# Shaping a minibinder against a DUF6194 domain-containing protein

A loop tyrosine marks this site on the target, a DUF6194 domain-containing protein: two helices of an 83-residue minibinder meet against it.

Target sequence: MTQDEIISFVAAMDGVLTLRPAPGDGSPDVAWGDTFFYYAPDGVVPAAAQPFATIVTKNLPGDATSRLDRPDAHRVNIAAGKEEFTRWTGRPPGGREPATTAPAADDTVVAHPVYAAAGWLAVVNPGPRTRTATAELLSTAHRLARARHERRPGPSGG

Starting binder: MDEFDKLIAEALGMSIEEFEEFIKDLIEEFKKIFKNGDEEETERLLSLFVKKLKKRGVPAVKAAIIFQYYYPRLVELLKKEQE

Here is the predicted structure of the unmutated complex.
């Protein structure tokens, strides 16, 4: 899946706010080229809720494990929840990470290198092996994010 | 301390000294509830991170975006406090 395919797929879901930081919008340059997907039916980036999915396009200092310095490389990060995390990784979130969770191969669903304890999965350059799984995981993350939003104190389900 | 911390401090409009004080204050408060960085803890940390930066004049959206990039470092620091 290209980035544009992922963005179009997720943006069509109910209540999704797609944030694409870019030069000139006041966002920090570390974020330029990345994409954030929020369940935010009011159109406002939540201050107290995580995005349910992101697309990152650059290695960070000290984290080149996804090899995102290749042309058009991207990693889709998905807040897939405990059930999907366990299904794909064989372990519940919040446990010990395997000592050899090394650089992810392309087109492979893996535990997120940083957010695994929070139930996040990742796919570098989704391709034929993971296209269907990536779409299903994104849909699950959206459903879970909507459910969390509807449970939040204060705002009526609006 | 490292180049990434400098990049984040610059993104926030802080001197490295101001940034270090902010991080120290945040870690001191959050270490009392941190366990393993599960979903609930991560959302609470995000909320506290944004709240403290808003008091320092950083727009909430900017703070929320920057959290996504600095979170790995925060987890490292919080795990050190558990030793």
């Amino acid at each position: 899946m290209t980035q544009d395919e992922i963005i179009s797929f997720v943006a069509a879901m109910d209540g999704v706010l797609t944030l694409r930081p870019a030069p000139g919008d006041g966002s920090p340059d570390v974020a330029w080229g990345d994409t954030f997907f929020y369940y935010a039916p009011d159109g406002v980036v939540p201050a107290a809720a995580q995005p349910f999915a992101t697309i990152v396009t650059k290695n960070l200092p000290g984290d080149a494990t996804s090899r995102l310095d290749r042309p058009d490389a991207h990693r889709v990060n998905i807040a897939a929840g405990k059930e999907e995390f366990t299904r794909w990784t064989g372990r519940p979130p919040g446990g010990r990470e395997p000592a050899t969770t090394a650089p992810a191969a392309d087109d492979t669903v893996v535990a997120h290198p940083v957010y695994a304890a929070a139930g996040w999965l990742a796919v570098v350059n989704p391709g034929p092996r993971t296209r269907t799984a990536t779409a299903e995981l994104l849909s699950t993350a959206h459903r879970l994010a909507r459910a969390r939003h509807e449970r939040r104190p204060g705002p009526s389900g609006g | 301390m490292d180049e990434f911390d400098k990049l984040i401090a610059e993104a926030l409009g802080m001197s490295i000294e101001e940034f270090e004080e902010f991080i120290k204050d945040l870690i001191e408060e959050f270490k009392k509830i941190f366990k393993n960085g599960d979903e609930e803890e991560t959302e609470r940390l995000l909320s506290l991170f944004v709240k403290k930066l808003k008091k320092r004049g950083v727009p909430a959206v900017k703070a929320a975006i920057i959290f996504q990039y600095y979170y790995p470092r925060l987890v490292e620091l919080l795990k050190k406090e558990q030793e």

That residue, Tyr115, touches binder Thr42 on helix 3 and Gln68 and Tyr71 on helix 4. Nearby, binder Tyr69 lies against target Val30, Ala31, Phe36 and Leu60 and hydrogen-bonds to Asp34. All structures are computed, and each edit's effect is inferred from how a predictive model rates the interface, not measured. Each trial edits the best binder so far, the parent.

## Trial 1

p.Leu7Lys/p.Asn36Asp/p.Ile66Tyr/p.Pro72Thr is predicted to be strongly deleterious. Lys7 on helix 1 gains a salt bridge to target Asp29, while Tyr66 and Thr72 keep their predecessors' partners. However, binder Ile65 leaves target Leu19 and Gln68 loses its hydrogen bond to target Gln50, suggesting that helix 4 sits less well.

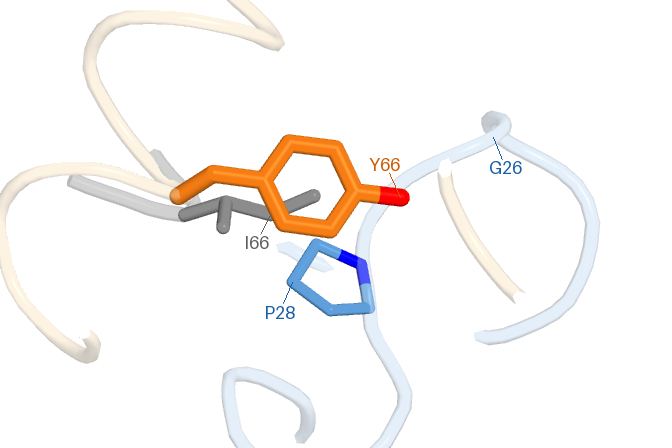
p.Ile66Tyr near Gly26 and Pro28, with the old side chain gray, the new one orange and target residues blue. These views use one predicted model apiece and draw its polar contacts as dashes; the text goes by what most predictions agree on, which may be fewer bonds.

## Trial 2

p.Leu7Met/p.Asp38Thr/p.Thr42Val/p.Ile65Met is predicted to be beneficial and becomes the parent. Met65 trades target Leu19 for Pro21, Ala31 and Phe36, and Met7 reaches target Asp29 and Val30. Binder Gly37 gains a backbone hydrogen bond with target Ala118. Flexible methionines plausibly fit this largely nonpolar surface better, though no edit is isolated.

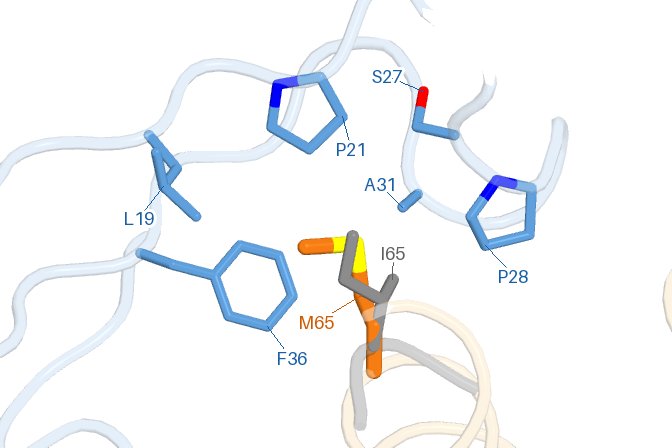
p.Ile65Met among target Leu19, Pro21, Pro28, Ala31 and Phe36.

## Trial 3

The prediction for p.Glu39Gln/p.Tyr71Gln/p.Pro72Gly/p.Val75Ala is strongly deleterious. Gln39 gives up the salt bridge to target Arg148, and Gln71 and Gly72 both withdraw from target Val114. Uncovering that hydrophobic side chain may be the main cost.

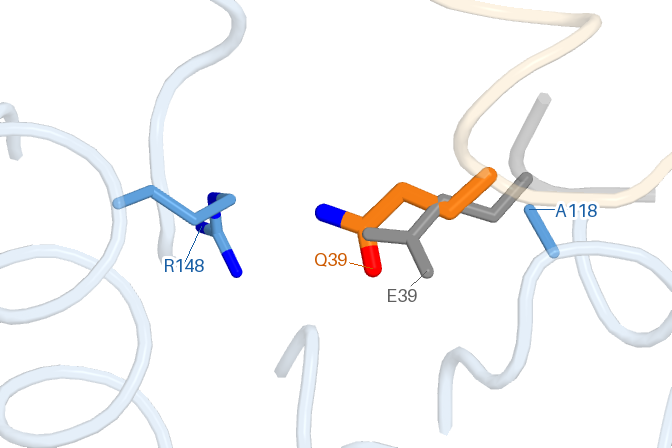
p.Glu39Gln beside target Ala118 and Arg148.

## Trial 4

p.Ile8Leu/p.Glu39Ala/p.Met65Phe/p.Tyr69Phe is also predicted to be highly deleterious. Phe65 keeps the methionine's partners, but Phe69, lacking a hydroxyl, loses the hydrogen bond to target Asp34 as well as contact with Leu60. That may matter, although Ala39 also drops its salt bridge.

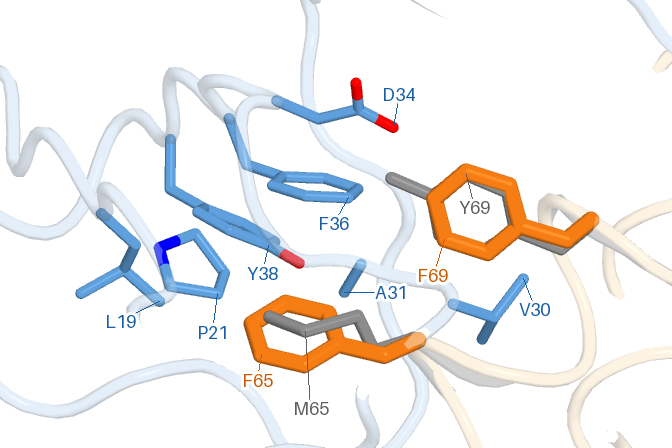
p.Met65Phe/p.Tyr69Phe with target Pro21, Val30, Asp34 and Phe36.

## Trial 5

For p.Glu39Gln/p.Leu45Phe/p.Leu46Gln/p.Ile66Val, a strongly deleterious effect is predicted. On helix 3, Leu46 rests against target Ala48 and Gln50; Gln46 instead hydrogen-bonds to that loop, and binder Val50 loses target Ala48. Polar bonds, which cost desolvation, may be poor compensation for nonpolar contact.

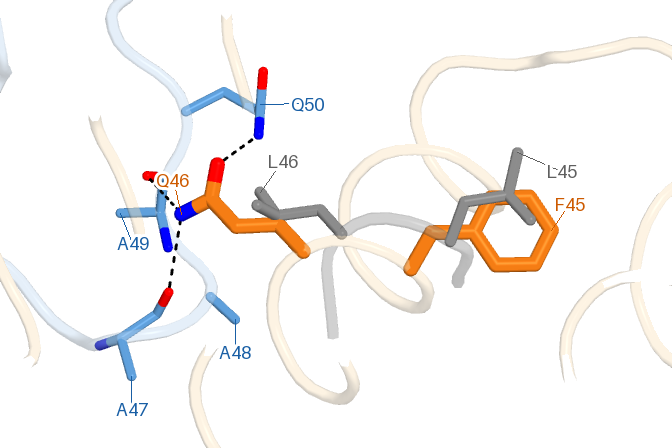
p.Leu45Phe/p.Leu46Gln along target Ala47 to Gln50.

## Trial 6

p.Gly37Ile/p.Val50Ile/p.Ile66Met/p.Tyr69Met is predicted to be severely deleterious. Ile37 loses the backbone bond to target Ala118, perhaps because the binder loop needs glycine's flexibility. Met69 retains some hydrophobic partners but loses target Asp34 and Leu60, as phenylalanine does.

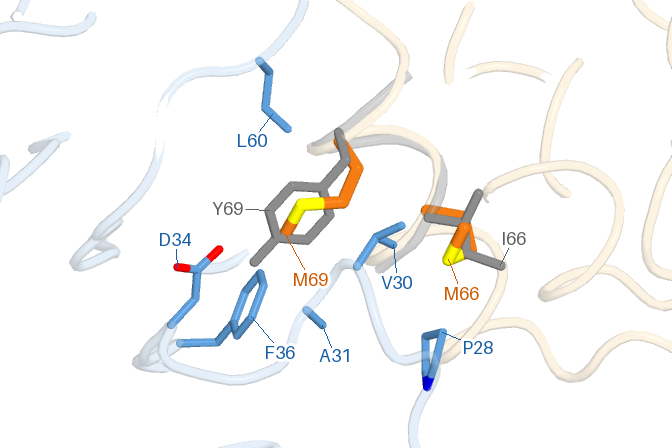
p.Ile66Met/p.Tyr69Met near target Pro28, Val30, Asp34 and Leu60.

## Trial 7

Together, p.Asn36Ala/p.Val42His/p.Tyr71Met/p.Pro72Tyr are predicted to be strongly deleterious. Met71 lets go of target Val114, and Tyr72 keeps it but loses target Gly62 and Asp63. Binder Gly37's backbone bond also disappears, so the hold on the target's Val114 to Ala118 stretch probably suffers.

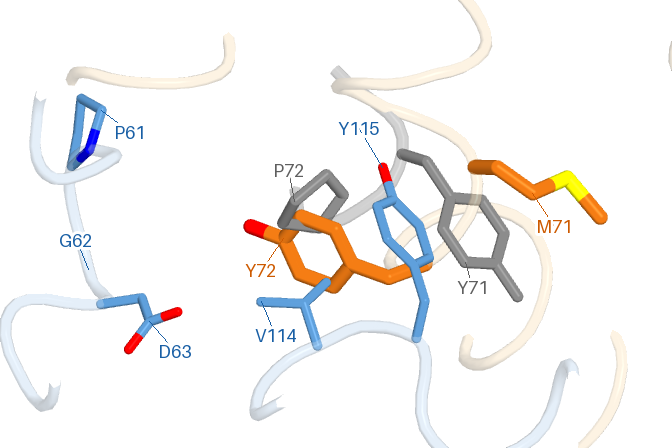
p.Tyr71Met/p.Pro72Tyr with target Gly62, Asp63, Val114 and Tyr115.

## Trial 8

p.Thr38Ser/p.Glu39Gln/p.Arg73Asn/p.Leu77Ala is predicted to be neutral, and the parent stays. Gln39 still touches target Ala118 without bridging to Arg148, and Asn73 gives up target Pro61. The salt bridge therefore looks dispensable.

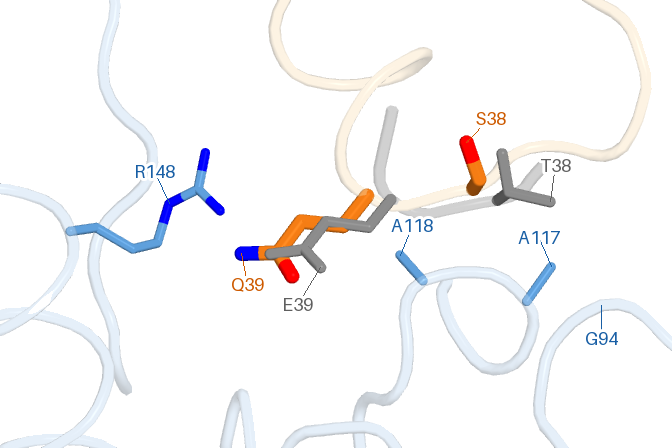
p.Thr38Ser/p.Glu39Gln near target Gly94, Ala118 and Arg148.

## Trial 9

With p.Val42Arg/p.Lys62Glu/p.Phe67Met/p.Tyr71Phe, the prediction is strongly deleterious. The binder cannot be placed reliably, so contacts offer no explanation. Crowding by Arg42 near target Gln50 and Tyr115 is only a guess.

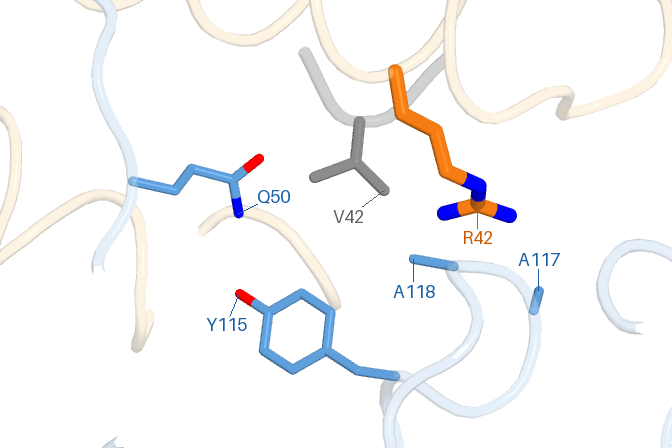
p.Val42Arg with target Gln50, Tyr115, Ala117 and Ala118.

## Trial 10

p.Leu46Ile/p.Ser47Ala/p.Val75Ala/p.Glu76Pro is predicted to be neutral and is not kept. Ile46 preserves contact with target Ala48 and Gln50, as a similar aliphatic residue might, and the other positions have little or no target contact to lose.

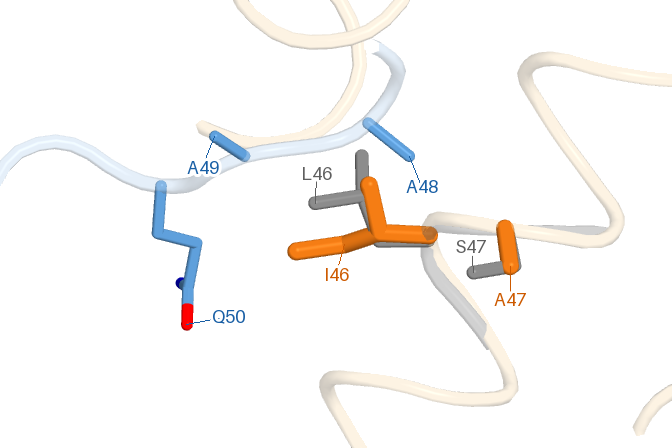
p.Leu46Ile/p.Ser47Ala beside target Ala48, Ala49 and Gln50.

## Trial 11

p.Thr38Tyr/p.Glu39Gln/p.Glu43Ile/p.Leu46Tyr is predicted to be highly deleterious. Tyr46 spreads along target Pro46 to Gln50, adding hydrogen bonds to the backbone, while both salt bridges to target Arg148 go and binder Phe4 and Met7 lose partners. The bulky ring may shift the binder, but the contacts leave the cause open.

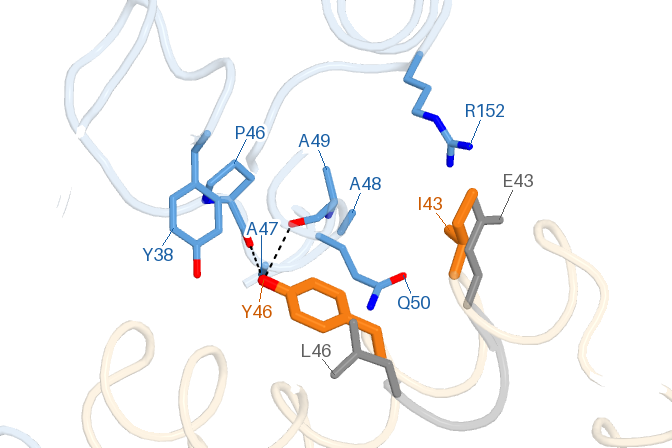
p.Glu43Ile/p.Leu46Tyr with target Pro46 to Gln50 and Arg152.

## Trial 12

For p.Met7Ser/p.Asn36Thr/p.Lys62Tyr/p.Tyr71Trp, the predicted effect is neutral, leaving the parent unchanged. Trp71 still covers target Val114 and Tyr115. Thr36 and Tyr62 hydrogen-bond to the target backbone at Gly94 and Asp25 respectively, possibly offsetting the lost Met7 contacts.

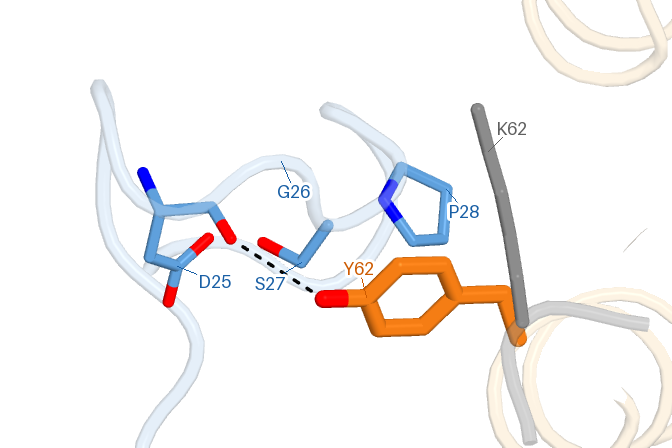
p.Lys62Tyr along target Asp25 to Pro28.

## Trial 13

p.Met7Leu/p.Ile27Val/p.Thr38Asp/p.Gln68Arg is likewise predicted to be neutral and is set aside. Arg68 keeps target Pro51 and Tyr115, adding contact with Trp120 and a hydrogen bond to Gln50, while binder positions 7 and 38 loosen. Another long hydrogen-bond donor seems acceptable here.

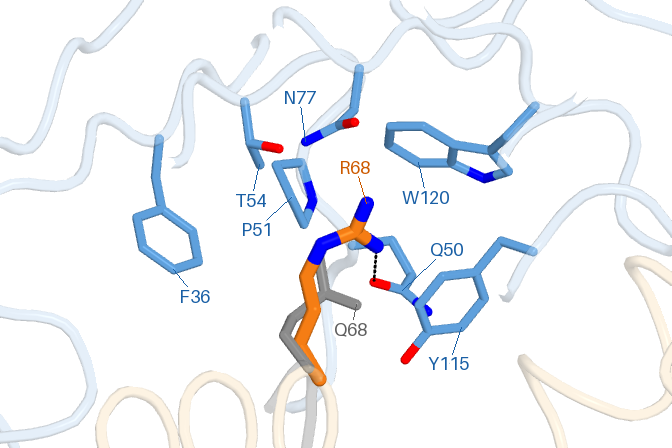
p.Gln68Arg among target Gln50, Pro51, Tyr115 and Trp120.

## Trial 14

The prediction for p.Met7Tyr/p.Asn36His/p.Phe67Leu/p.Pro72Ile is severely deleterious. Tyr7 hydrogen-bonds to target Asp29 but leaves Val30, Ile72 loses target Gly62 and Asp63, and binder Leu46 and Val50 lose target Ala48. Added bulk at 7 or 72 may tilt the binder.

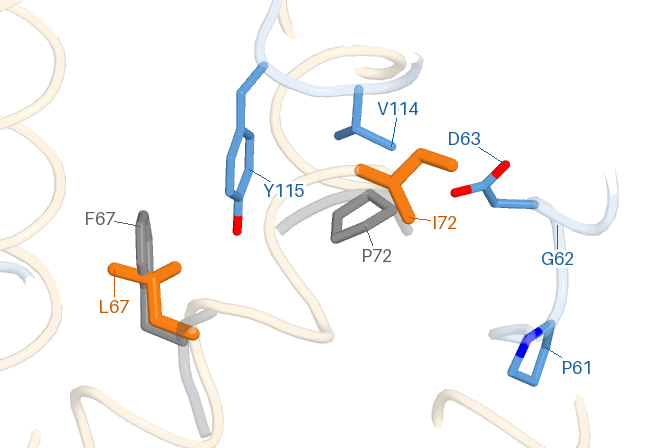
p.Phe67Leu/p.Pro72Ile near target Gly62, Asp63, Val114 and Tyr115.

## Trial 15

p.Glu39Gln/p.Glu43Asp/p.Ser47Gly/p.Pro72Gly is predicted to be beneficial and is kept. Both salt bridges to target Arg148 disappear, but Gln39 hydrogen-bonds to target Gln50 and Trp120, and binder Val42 and Leu46 gain target Tyr115 and Ala49 respectively. Gln39 makes neither bond in earlier trials, so the smaller accompanying residues may let helix 3 settle differently. Trial 3 shares Gln39 and Gly72, and its Ala75 is tolerated in trial 10, leaving p.Tyr71Gln as its likeliest liability.

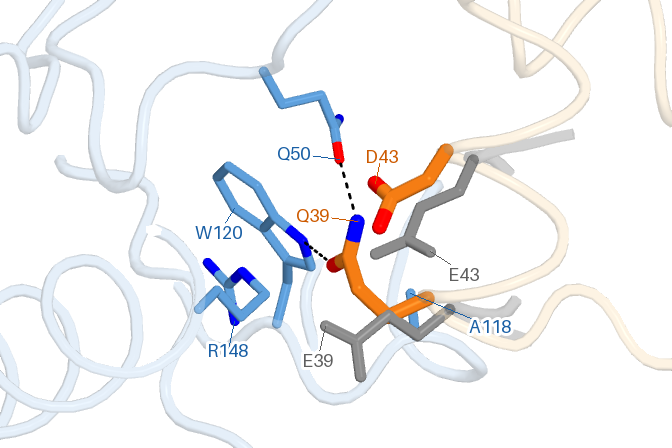
p.Glu39Gln/p.Glu43Asp with target Gln50, Ala118, Trp120 and Arg148.

## What the target wants

The best design combines the edits of trials 2 and 15 and is predicted to be far better than the start, with a confidently modelled interface.

Final binder: MDEFDKMIAEALGMSIEEFEEFIKDLIEEFKKIFKNGTQEEVDRLLGLFVKKLKKRGVPAVKAAMIFQYYYGRLVELLKKEQE

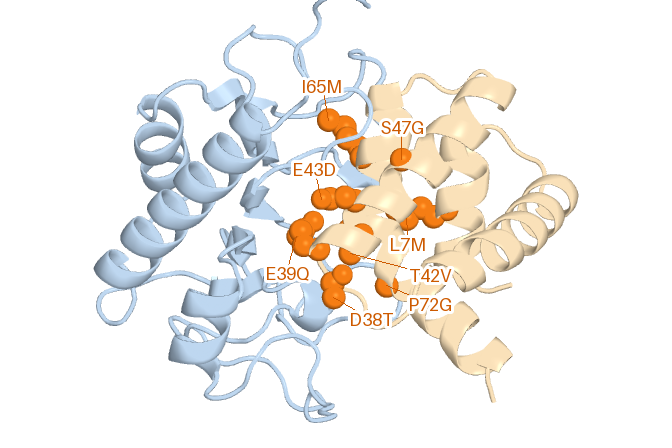
The final complex, target pale blue and binder pale orange, with side chains that differ from the start as orange spheres.

The predictions favor an interface carried by binder helix 4: flexible, nonpolar Met65 against target Pro21, Pro28 and Phe36; a long polar residue at 68 reaching target Gln50 and Tyr115; Tyr69 bonded to target Asp34; and tyrosine or tryptophan at 71 over target Val114 and Tyr115. In support, they favor binder Gly37 against target Ala118, Gln39 toward target Gln50 and Trp120, and leucine or isoleucine at 46.

Because edits come in groups, the warnings are tentative. The predictions disfavor replacing binder Tyr69, removing the ring at 71, adding bulk at 42 or 72, and trading aliphatic contact at 46 for hydrogen bonds.